Designing an antibody against a bacterial helix-turn-helix protein

The target, a bacterial HTH cro/C1-type domain-containing protein, offers a site of helices and loops where acidic and basic side chains lie among hydrophobic ones. A binder must accommodate both signs of charge and make up for the water it strips from polar groups. All structures and binding effects described here are predictions from a model, and none is an experimental finding.

The target sequence is: MENLKYNKIKVALAERDLSNKWLANKLGKTEMTVSRWVSNKCQPTIETLYKIAFVLEMEAKDLLSPIETLSNNKY

The starting antibody Fv is: VH: EVQLVQSGAEVKKPGASVKVSCKASGYTFTGYRIYWVRQAPGQGLEWIGEIYPRNGETNFNEKFKSRATLTVDTSTSTAYLELSSLRSEDTAVYYCARGPDFRYWGQGTLVTVSS VL: DIQMTQSPSSLSASVGDRVTITCKASQNININLAWFQQKPGKAPKGLIRSADELMSGVPSRFSGSGSGTDFTLTISSLQPEDFATYYCQQDRSKPYTFGQGTKVEIK

Predicted structure:
């Protein structure tokens, strides 16, 4: 089963032409951790999501996928 | 395509103020900070400060904090740097650039301060 | 503030030469280091970020290395269009600071 795209970190990095390495370094995290967030295999905590947004100089809410874009809400 | 287009060259006397504009296009203006950097003739680059157009939040290099004002007009997608109490050592090319890195730069605005 | 010191201040080289420029930070910046190229009358152009990541559209003859306080930009085979001034820049903390520049001139 494909991972649902709850976060838009991959899109945010791509729009800025920034790498997982760049983000990991800015946050003091491993590239593996960032890669898992980028692929939506796991999610950052809400607190960490705000740190990501701060480093990317954007709004934290814009790192979340709109609910309507998550096809077939599997709840 | 992302573009930052700055206002034209300025000649000022010591003690005056100057206001440099930076008009952005090709992206969501409120989504990215604008940095200001200057370069005196034959010298290196010096970061002045930044502004976040979404909320007007600013951060300054302490060297400029008392004399620099950063503003935005979101309706025209334009950022402004105003530098007051000009001295001859403020003669430089002033650049705007988009954060969070320096991937996109304006073309620069030469400000000359001479008596 | 983090001070960035480049060496040499200038160098003369011929087309085809290997060129190395160094940059030293006054404190540990991990890999928060970028390199810029600037030609007369133009804005700086980004070459490398995160110490060793080549930016899009930059020729592969440019490379970067280092971490902590000591960093190197290498041009493996200098081309006519590479005669310019090069700056390092730290993005560890604000205010962001630049090296004083290294001018690469044709011999």
């Amino acid at each position: 089963m494909e991972n649902l795209k709850y976060n838009k970190i991959k899109v945010a990095l791509a729009e800025r032409d920034l790498s997982n390495k760049w983000l990991a370094n800015k946050l003091g995290k491993t590239e593996m951790t960032v890669s898992r967030w980028v692929s939506n295999k796991c999610q950052p905590t809400i607190e960490t999501l705000y740190k990501i947004a701060f480093v990317l100089e954007m709004e934290a809410k814009d790192l979340l996928s709109p609910i309507e874009t998550l096809s077939n809400n599997k709840y | 395509e992302v573009q930052l287009v700055q206002s034209g060259a300025e000649v000022k006397k010591p003690g005056a103020s100057v206001k440099v504009s930076c008009k952005a296009s090709g992206y969501t203006f409120t989504g990215y900070r604008i940095y200001w950097v200057r370069q005196a003739p034959g010298q290196g680059l010096e970061w002045i400060g930044e502004i976040y157009p979404r909320n007007g939040e600013t951060n300054f290099n302490e060297k400029f904090k008392s004399r620099a004002t950063l503003t935005v007009d979101t309706s025209t997608s334009t950022a402004y740097l105003e530098l007051s109490s000009l001295r001859s050592e403020d003669t430089a090319v002033y650049y705007c650039a988009r954060g969070p890195d320096f991937r996109y730069w304006g073309q620069g605005t030469l400000v000359t301060v001479s008596s | 503030d983090i001070q960035m010191t480049q060496s040499p201040s200038s160098l003369s080289a011929s087309v085809g030469d290997r060129v190395t420029i160094t940059c030293k930070a006054s404190q540990n910046i991990n890999i928060n280091l970028a390199w810029f190229q600037q030609k007369p009358g133009k804005a700086p152009k980004g070459l490398i970020r995160s110490a060793d990541e080549l930016m899009s559209g930059v020729p592969s003859r440019f490379s970067g290395s280092g971490s902590g306080t000591d960093f190197t930009l290498t041009i493996s085979s200098l081309q006519p269009e590479d005669f310019a001034t090069y700056y390092c820049q730290q993005d560890r903390s604000k205010p962001y600071t630049f090296g004083q520049g290294t001018k690469v001139e044709i011999k």

Residues are numbered sequentially along each chain, without a standard antibody scheme. Each mutant is compared with the parent sequence, meaning the best design up to that point.

1. Histidine in place of heavy-chain Tyr35 makes a better predicted binder: agree or disagree? Disagree; it is predicted to bind worse. Tyr35, in CDR-H1, lies against target Glu57 and hydrogen-bonds to it. The mutant cannot be placed reliably on the target, so its contacts are unknown. Histidine can also donate a hydrogen bond, but it is shorter and may not reach the carboxylate. Tyr35 stays.

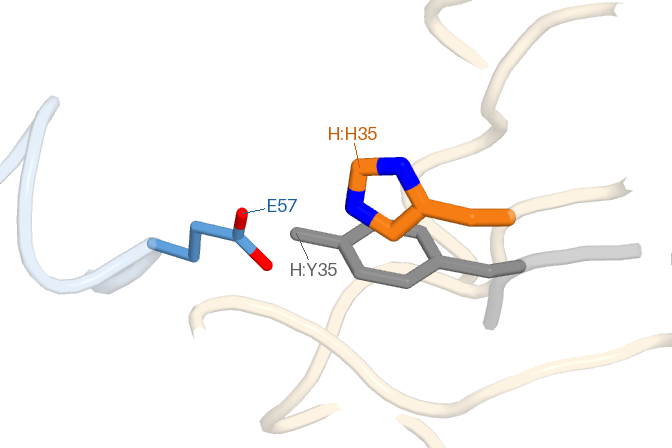
Histidine in place of heavy-chain Tyr35 beside target Glu57, with the old side chain gray, the new one orange and the target blue, as in all the close-ups. Here and below, any dashes link polar atoms that lie close in one sampled model; the text goes by what most predictions agree on, which may be fewer bonds.

2. Would phenylalanine in place of heavy-chain Asp101 be expected to mature affinity? Yes, predicted affinity improves. In CDR-H3, Asp101 only grazes target Arg16 and Leu18, while Phe101 lightly touches Leu18 and Trp22. An aromatic ring plausibly suits these hydrophobic neighbors better than a carboxylate, though such faint contacts are thin evidence. The gain comes even though heavy-chain Arg103 no longer nestles against target Asp17 and light-chain Asn32 loses its hydrogen bond to target Asn25. Phe101 joins the parent sequence.

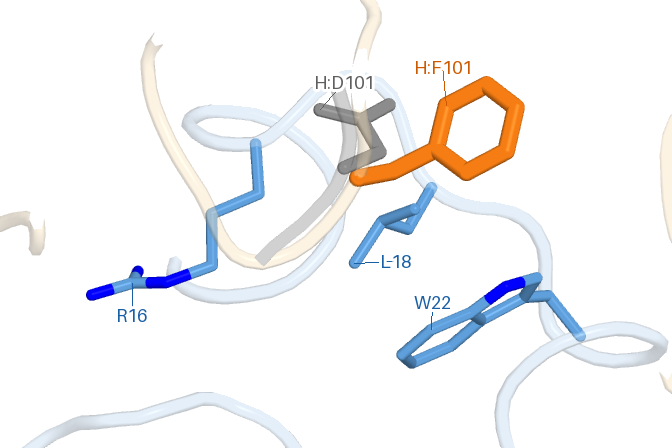
Phenylalanine in place of heavy-chain Asp101, with target Arg16, Leu18 and Trp22.

3. Should proline in place of heavy-chain Gly99 be a priority when choosing binders to make? No; predicted binding falls sharply. Gly99, in CDR-H3, just brushes target Glu57, and the mutant has no dependable modelled arrangement on the target. Glycine allows backbone angles that proline forbids, so the mutation may distort the loop or crowd Glu57. Gly99 is kept.

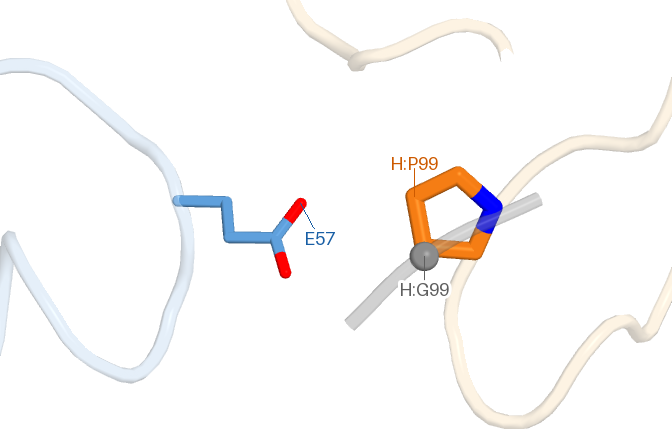
Proline in place of heavy-chain Gly99, with target Glu57.

4. Is predicted binding gained or reduced with serine in place of light-chain Asn32? It is gained. In the parent sequence this CDR-L1 asparagine only skims target Asn25 and Lys26, whereas serine hydrogen-bonds to Asn25. The compact hydroxyl seems to fit this spot better than the longer amide. Elsewhere, heavy-chain Arg54 gains a salt bridge to target Glu59 and light-chain Ile31 settles against target Lys21. In exchange, the backbone hydrogen bond from heavy-chain Gly31 to target Arg16 goes, as does the salt bridge from light-chain Asp91 to target Lys26. Ser32 is carried forward.

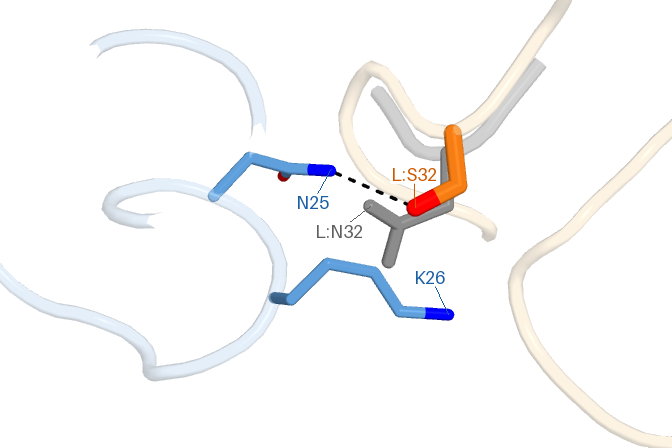
Serine in place of light-chain Asn32, with target Asn25 and Lys26.

5. True or false: histidine in place of heavy-chain Tyr32, together with threonine in place of heavy-chain Arg103, costs predicted binding? True, and the loss is large. Tyr32 in CDR-H1 rests against target Arg16, and Arg103 in CDR-H3 forms a salt bridge with target Asp17. The mutant's position on the target is uncertain. Histidine offers arginine a smaller ring, and threonine has neither the charge nor the reach for the bridge. Either could be responsible, and neither is adopted.

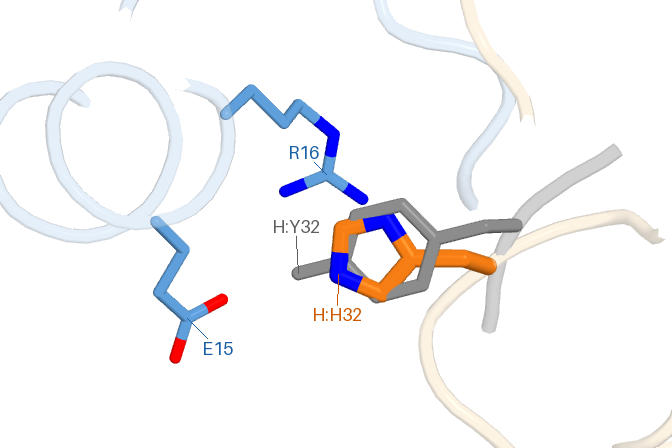
Histidine in place of heavy-chain Tyr32, with target Glu15 and Arg16.

6. Proline in place of heavy-chain Tyr32 gives a better predicted binder than the parent sequence: agree or disagree? Disagree; it is predicted to bind far worse. The contact with target Arg16 disappears, and proline makes only glancing contact with target Glu57. Heavy-chain Tyr35 stops lying against Glu57, and heavy-chain Tyr52 loses its hydrogen bond to target Glu59. An unfavorable approach of heavy-chain Glu50 to Glu57 also goes, without rescuing the mutant. Proline probably both removes a useful aromatic face and bends CDR-H1. Tyr32 remains.

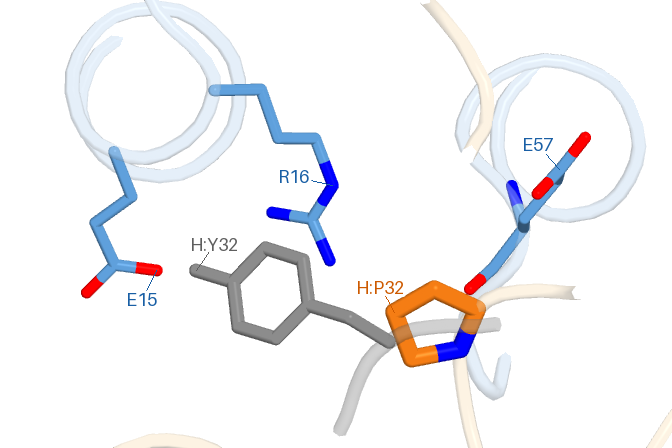
Proline in place of heavy-chain Tyr32, with target Glu15, Arg16 and Glu57.

7. Would tyrosine in place of light-chain Asn30 count as affinity-maturing? No, predicted affinity stays about flat. Both side chains make only marginal contact with target Asn25. This CDR-L1 position appears to lie at the rim, where a larger ring finds little to hold. The parent sequence keeps Asn30.

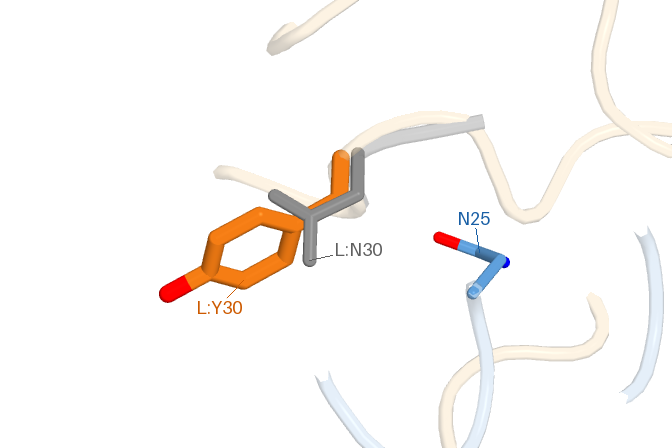
Tyrosine in place of light-chain Asn30, with target Asn25.

8. Should a mutant with histidine in place of heavy-chain Tyr35 and threonine in place of light-chain Ser50 be prioritized? No; predicted binding drops steeply. In the parent sequence, Tyr35 hydrogen-bonds to target Glu57, and Ser50 in CDR-L2 sits against target Lys21. The modelled complex of the mutant is too uncertain to read. His35 was already unfavorable alone in an earlier parent sequence. Threonine's extra methyl group might add crowding, but its own effect is untested. Both mutations are dropped.

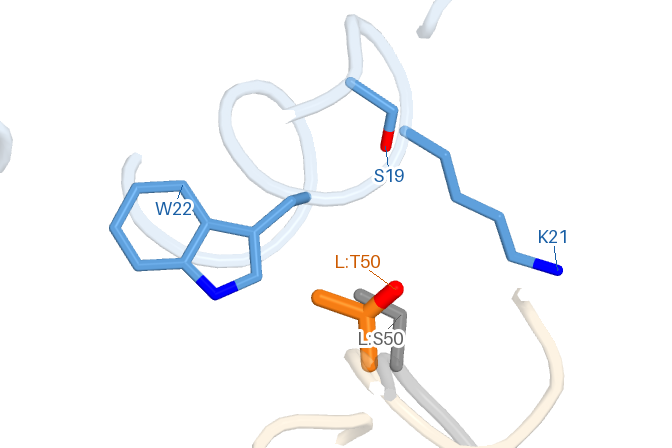
Threonine in place of light-chain Ser50, with the mutant laid onto the earlier design's pose beside target Ser19, Lys21 and Trp22.

9. Does predicted binding rise or fall with lysine in place of light-chain Arg49? It falls greatly. Although a framework residue, Arg49 hydrogen-bonds to the backbone of target Asp17 and lies along target Leu18. With lysine, no trustworthy binding arrangement emerges. Since the charge is preserved, the likely requirement is arginine's reach and its flat guanidinium group with several hydrogen-bond donors. Arg49 stays.

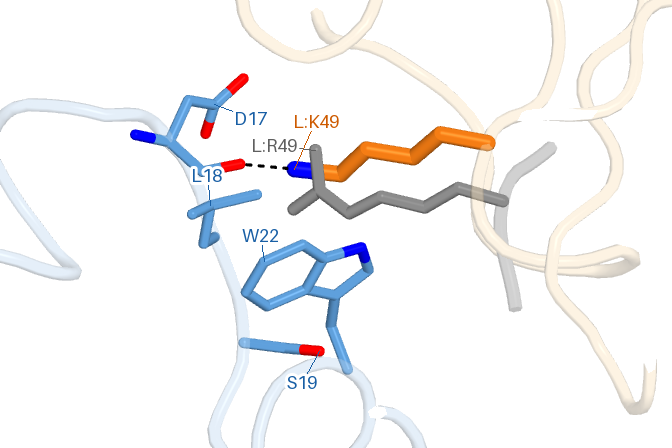
Lysine in place of light-chain Arg49, with target Asp17, Leu18, Ser19 and Trp22.

10. True or false: lysine in place of heavy-chain Arg33, together with leucine in place of light-chain Met55, weakens predicted binding? False; predicted binding improves. Lys33 in CDR-H1 lies against target Glu57 as arginine does, keeping a positive charge near the acid. Neither side chain at light-chain position 55, in CDR-L2, makes lasting contact with the target. Heavy-chain Gly31 regains its backbone hydrogen bond to target Arg16, and light-chain Arg49 now also meets target Trp22. A subtle reseating of the antibody may explain the gain, but neither mutation can be credited alone. Both enter the parent sequence.

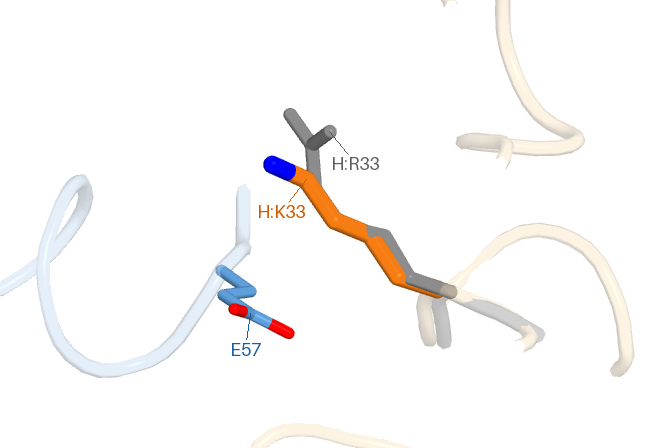
Lysine in place of heavy-chain Arg33, with target Glu57.

11. Histidine in place of heavy-chain Tyr104 makes a better predicted binder: agree or disagree? Disagree; the two come out about equal. Neither ring at this CDR-H3 position engages the target consistently, which probably explains the indifference. Tyr104 is retained.

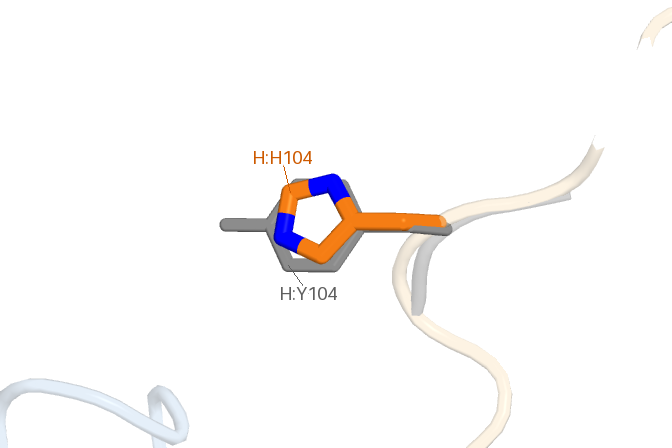
Histidine in place of heavy-chain Tyr104, with no target residue near enough to draw.

12. Is tyrosine in place of light-chain Ile31 an affinity-maturing mutation? No, it erodes predicted affinity. Ile31 in CDR-L1 fits against target Lys21 and Asn25, while tyrosine keeps only Asn25. Neighboring light-chain Ser32 loses its hydrogen bond to Asn25, and heavy-chain Arg54 loses its salt bridge to target Glu59. The long ring seems a poorer match for this helix surface than a compact, branched side chain. Ile31 stays.

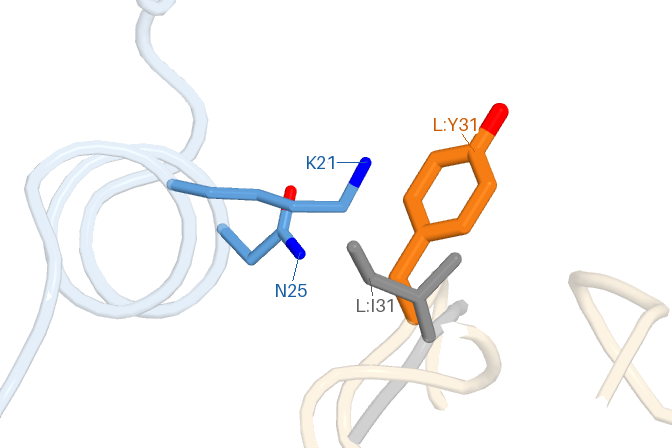
Tyrosine in place of light-chain Ile31, with target Lys21 and Asn25.

13. Does lysine in place of heavy-chain Arg54 deserve priority? Not particularly; predicted binding is essentially unchanged. Arg54 in CDR-H2 forms salt bridges with target Glu59 and Asp62. Lysine lacks these, but still leans on Glu59 and, like arginine, sits near the like-charged target Lys61. The bridges may be worth little overall because water competes for them and Lys61 offsets the attraction. The parent sequence keeps Arg54.

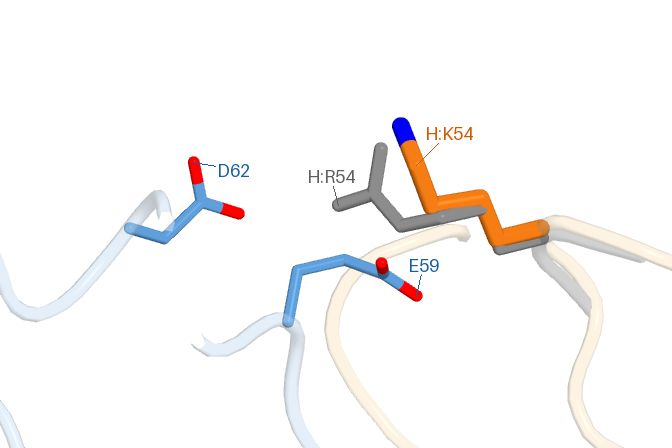
Lysine in place of heavy-chain Arg54, with target Glu59 and Asp62.

14. Is predicted binding gained or reduced with phenylalanine in place of light-chain Tyr96? Neither; it stays about the same. Tyr96 in CDR-L3 is at the limit of contact with target Lys26 and Glu57, and phenylalanine holds no regular contact at all. Heavy-chain Arg103 comes to rest against target Asp17, with no evident net benefit. The tyrosine hydroxyl appears to contribute little, and the mutation is not carried forward.

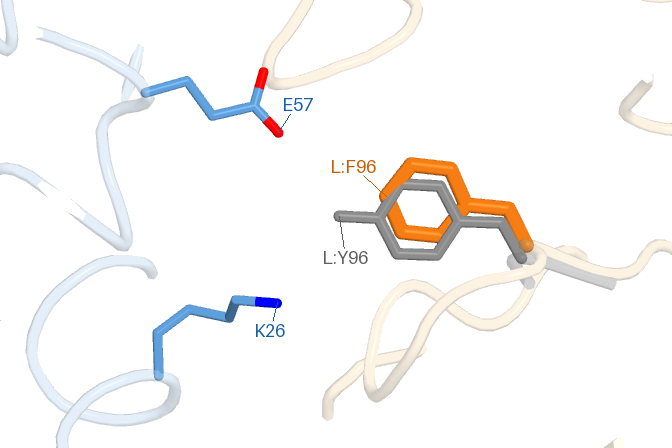
Phenylalanine in place of light-chain Tyr96, with target Lys26 and Glu57.

15. True or false: leucine in place of heavy-chain Pro100, together with tyrosine in place of light-chain Ile31, costs predicted binding? True, it costs a great deal. Leu100 in CDR-H3 touches the same target residues as proline: Arg16, Trp22, Leu56 and Glu57. Tyr31 again gives up target Lys21. Hydrogen bonds from heavy-chain Tyr52 to target Glu59 and from heavy-chain Arg98 to the backbone of target Glu15 vanish, along with the contact between light-chain Arg49 and target Trp22. Tyr31 alone does less harm to the same parent sequence, suggesting that leucine adds to the loss, perhaps by relaxing a loop that proline holds in shape. Neither is kept.

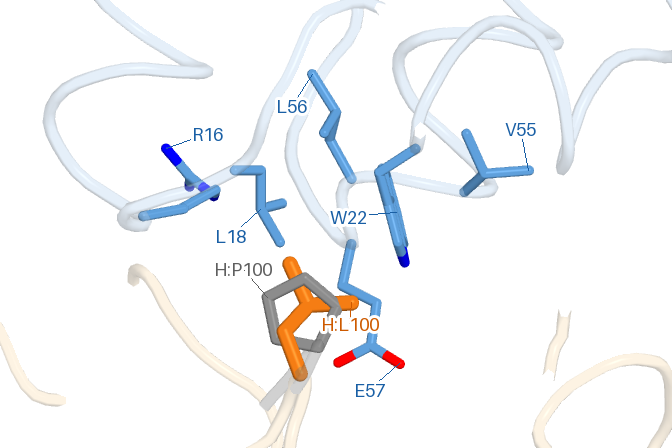
Leucine in place of heavy-chain Pro100, with target Arg16, Leu18, Trp22, Val55, Leu56 and Glu57.

The best design overall is mutant 10, which carries heavy-chain Lys33 and Phe101 and light-chain Ser32 and Leu55. It is predicted to bind far better than the starting antibody, with a confidently modelled interface.

Its sequence is: VH: EVQLVQSGAEVKKPGASVKVSCKASGYTFTGYKIYWVRQAPGQGLEWIGEIYPRNGETNFNEKFKSRATLTVDTSTSTAYLELSSLRSEDTAVYYCARGPFFRYWGQGTLVTVSS VL: DIQMTQSPSSLSASVGDRVTITCKASQNINISLAWFQQKPGKAPKGLIRSADELLSGVPSRFSGSGSGTDFTLTISSLQPEDFATYYCQQDRSKPYTFGQGTKVEIK

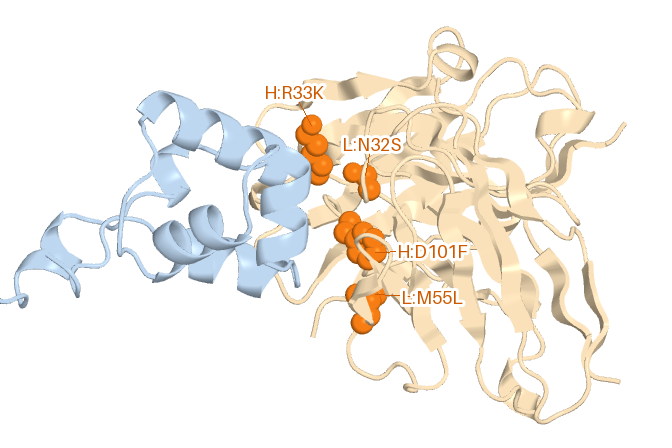
The whole final complex, with the target pale blue, the binder pale orange and the side chains that differ from the start as orange spheres.

What does this target want from a binder? Around its Arg16 and Glu57, the predictions favor tyrosines at heavy-chain positions 32 and 35, the first offering an aromatic face and the second a far-reaching hydroxyl. In CDR-H3 they favor Gly99, probably Pro100, and phenylalanine over aspartate at position 101, near target Leu18 and Trp22. The light chain does best with arginine at 49 for the backbone of target Asp17, compact isoleucine at 31 against target Lys21, and serine at 32 for target Asn25. Heavy-chain Lys33 and light-chain Leu55 are supported only as a pair.

The final model also pairs heavy-chain Arg103 with target Asp17, light-chain Asp52 with target Lys21, and light-chain Lys94 with target Glu57, though none of these is tested alone. Heavy-chain positions 54 and 104 and light-chain positions 30 and 96 tolerate the mutations tried, without gain. The predictions argue against proline at heavy-chain 32 or 99, histidine at heavy-chain 35, a bulky ring at light-chain 31, and treating lysine as a substitute for light-chain Arg49.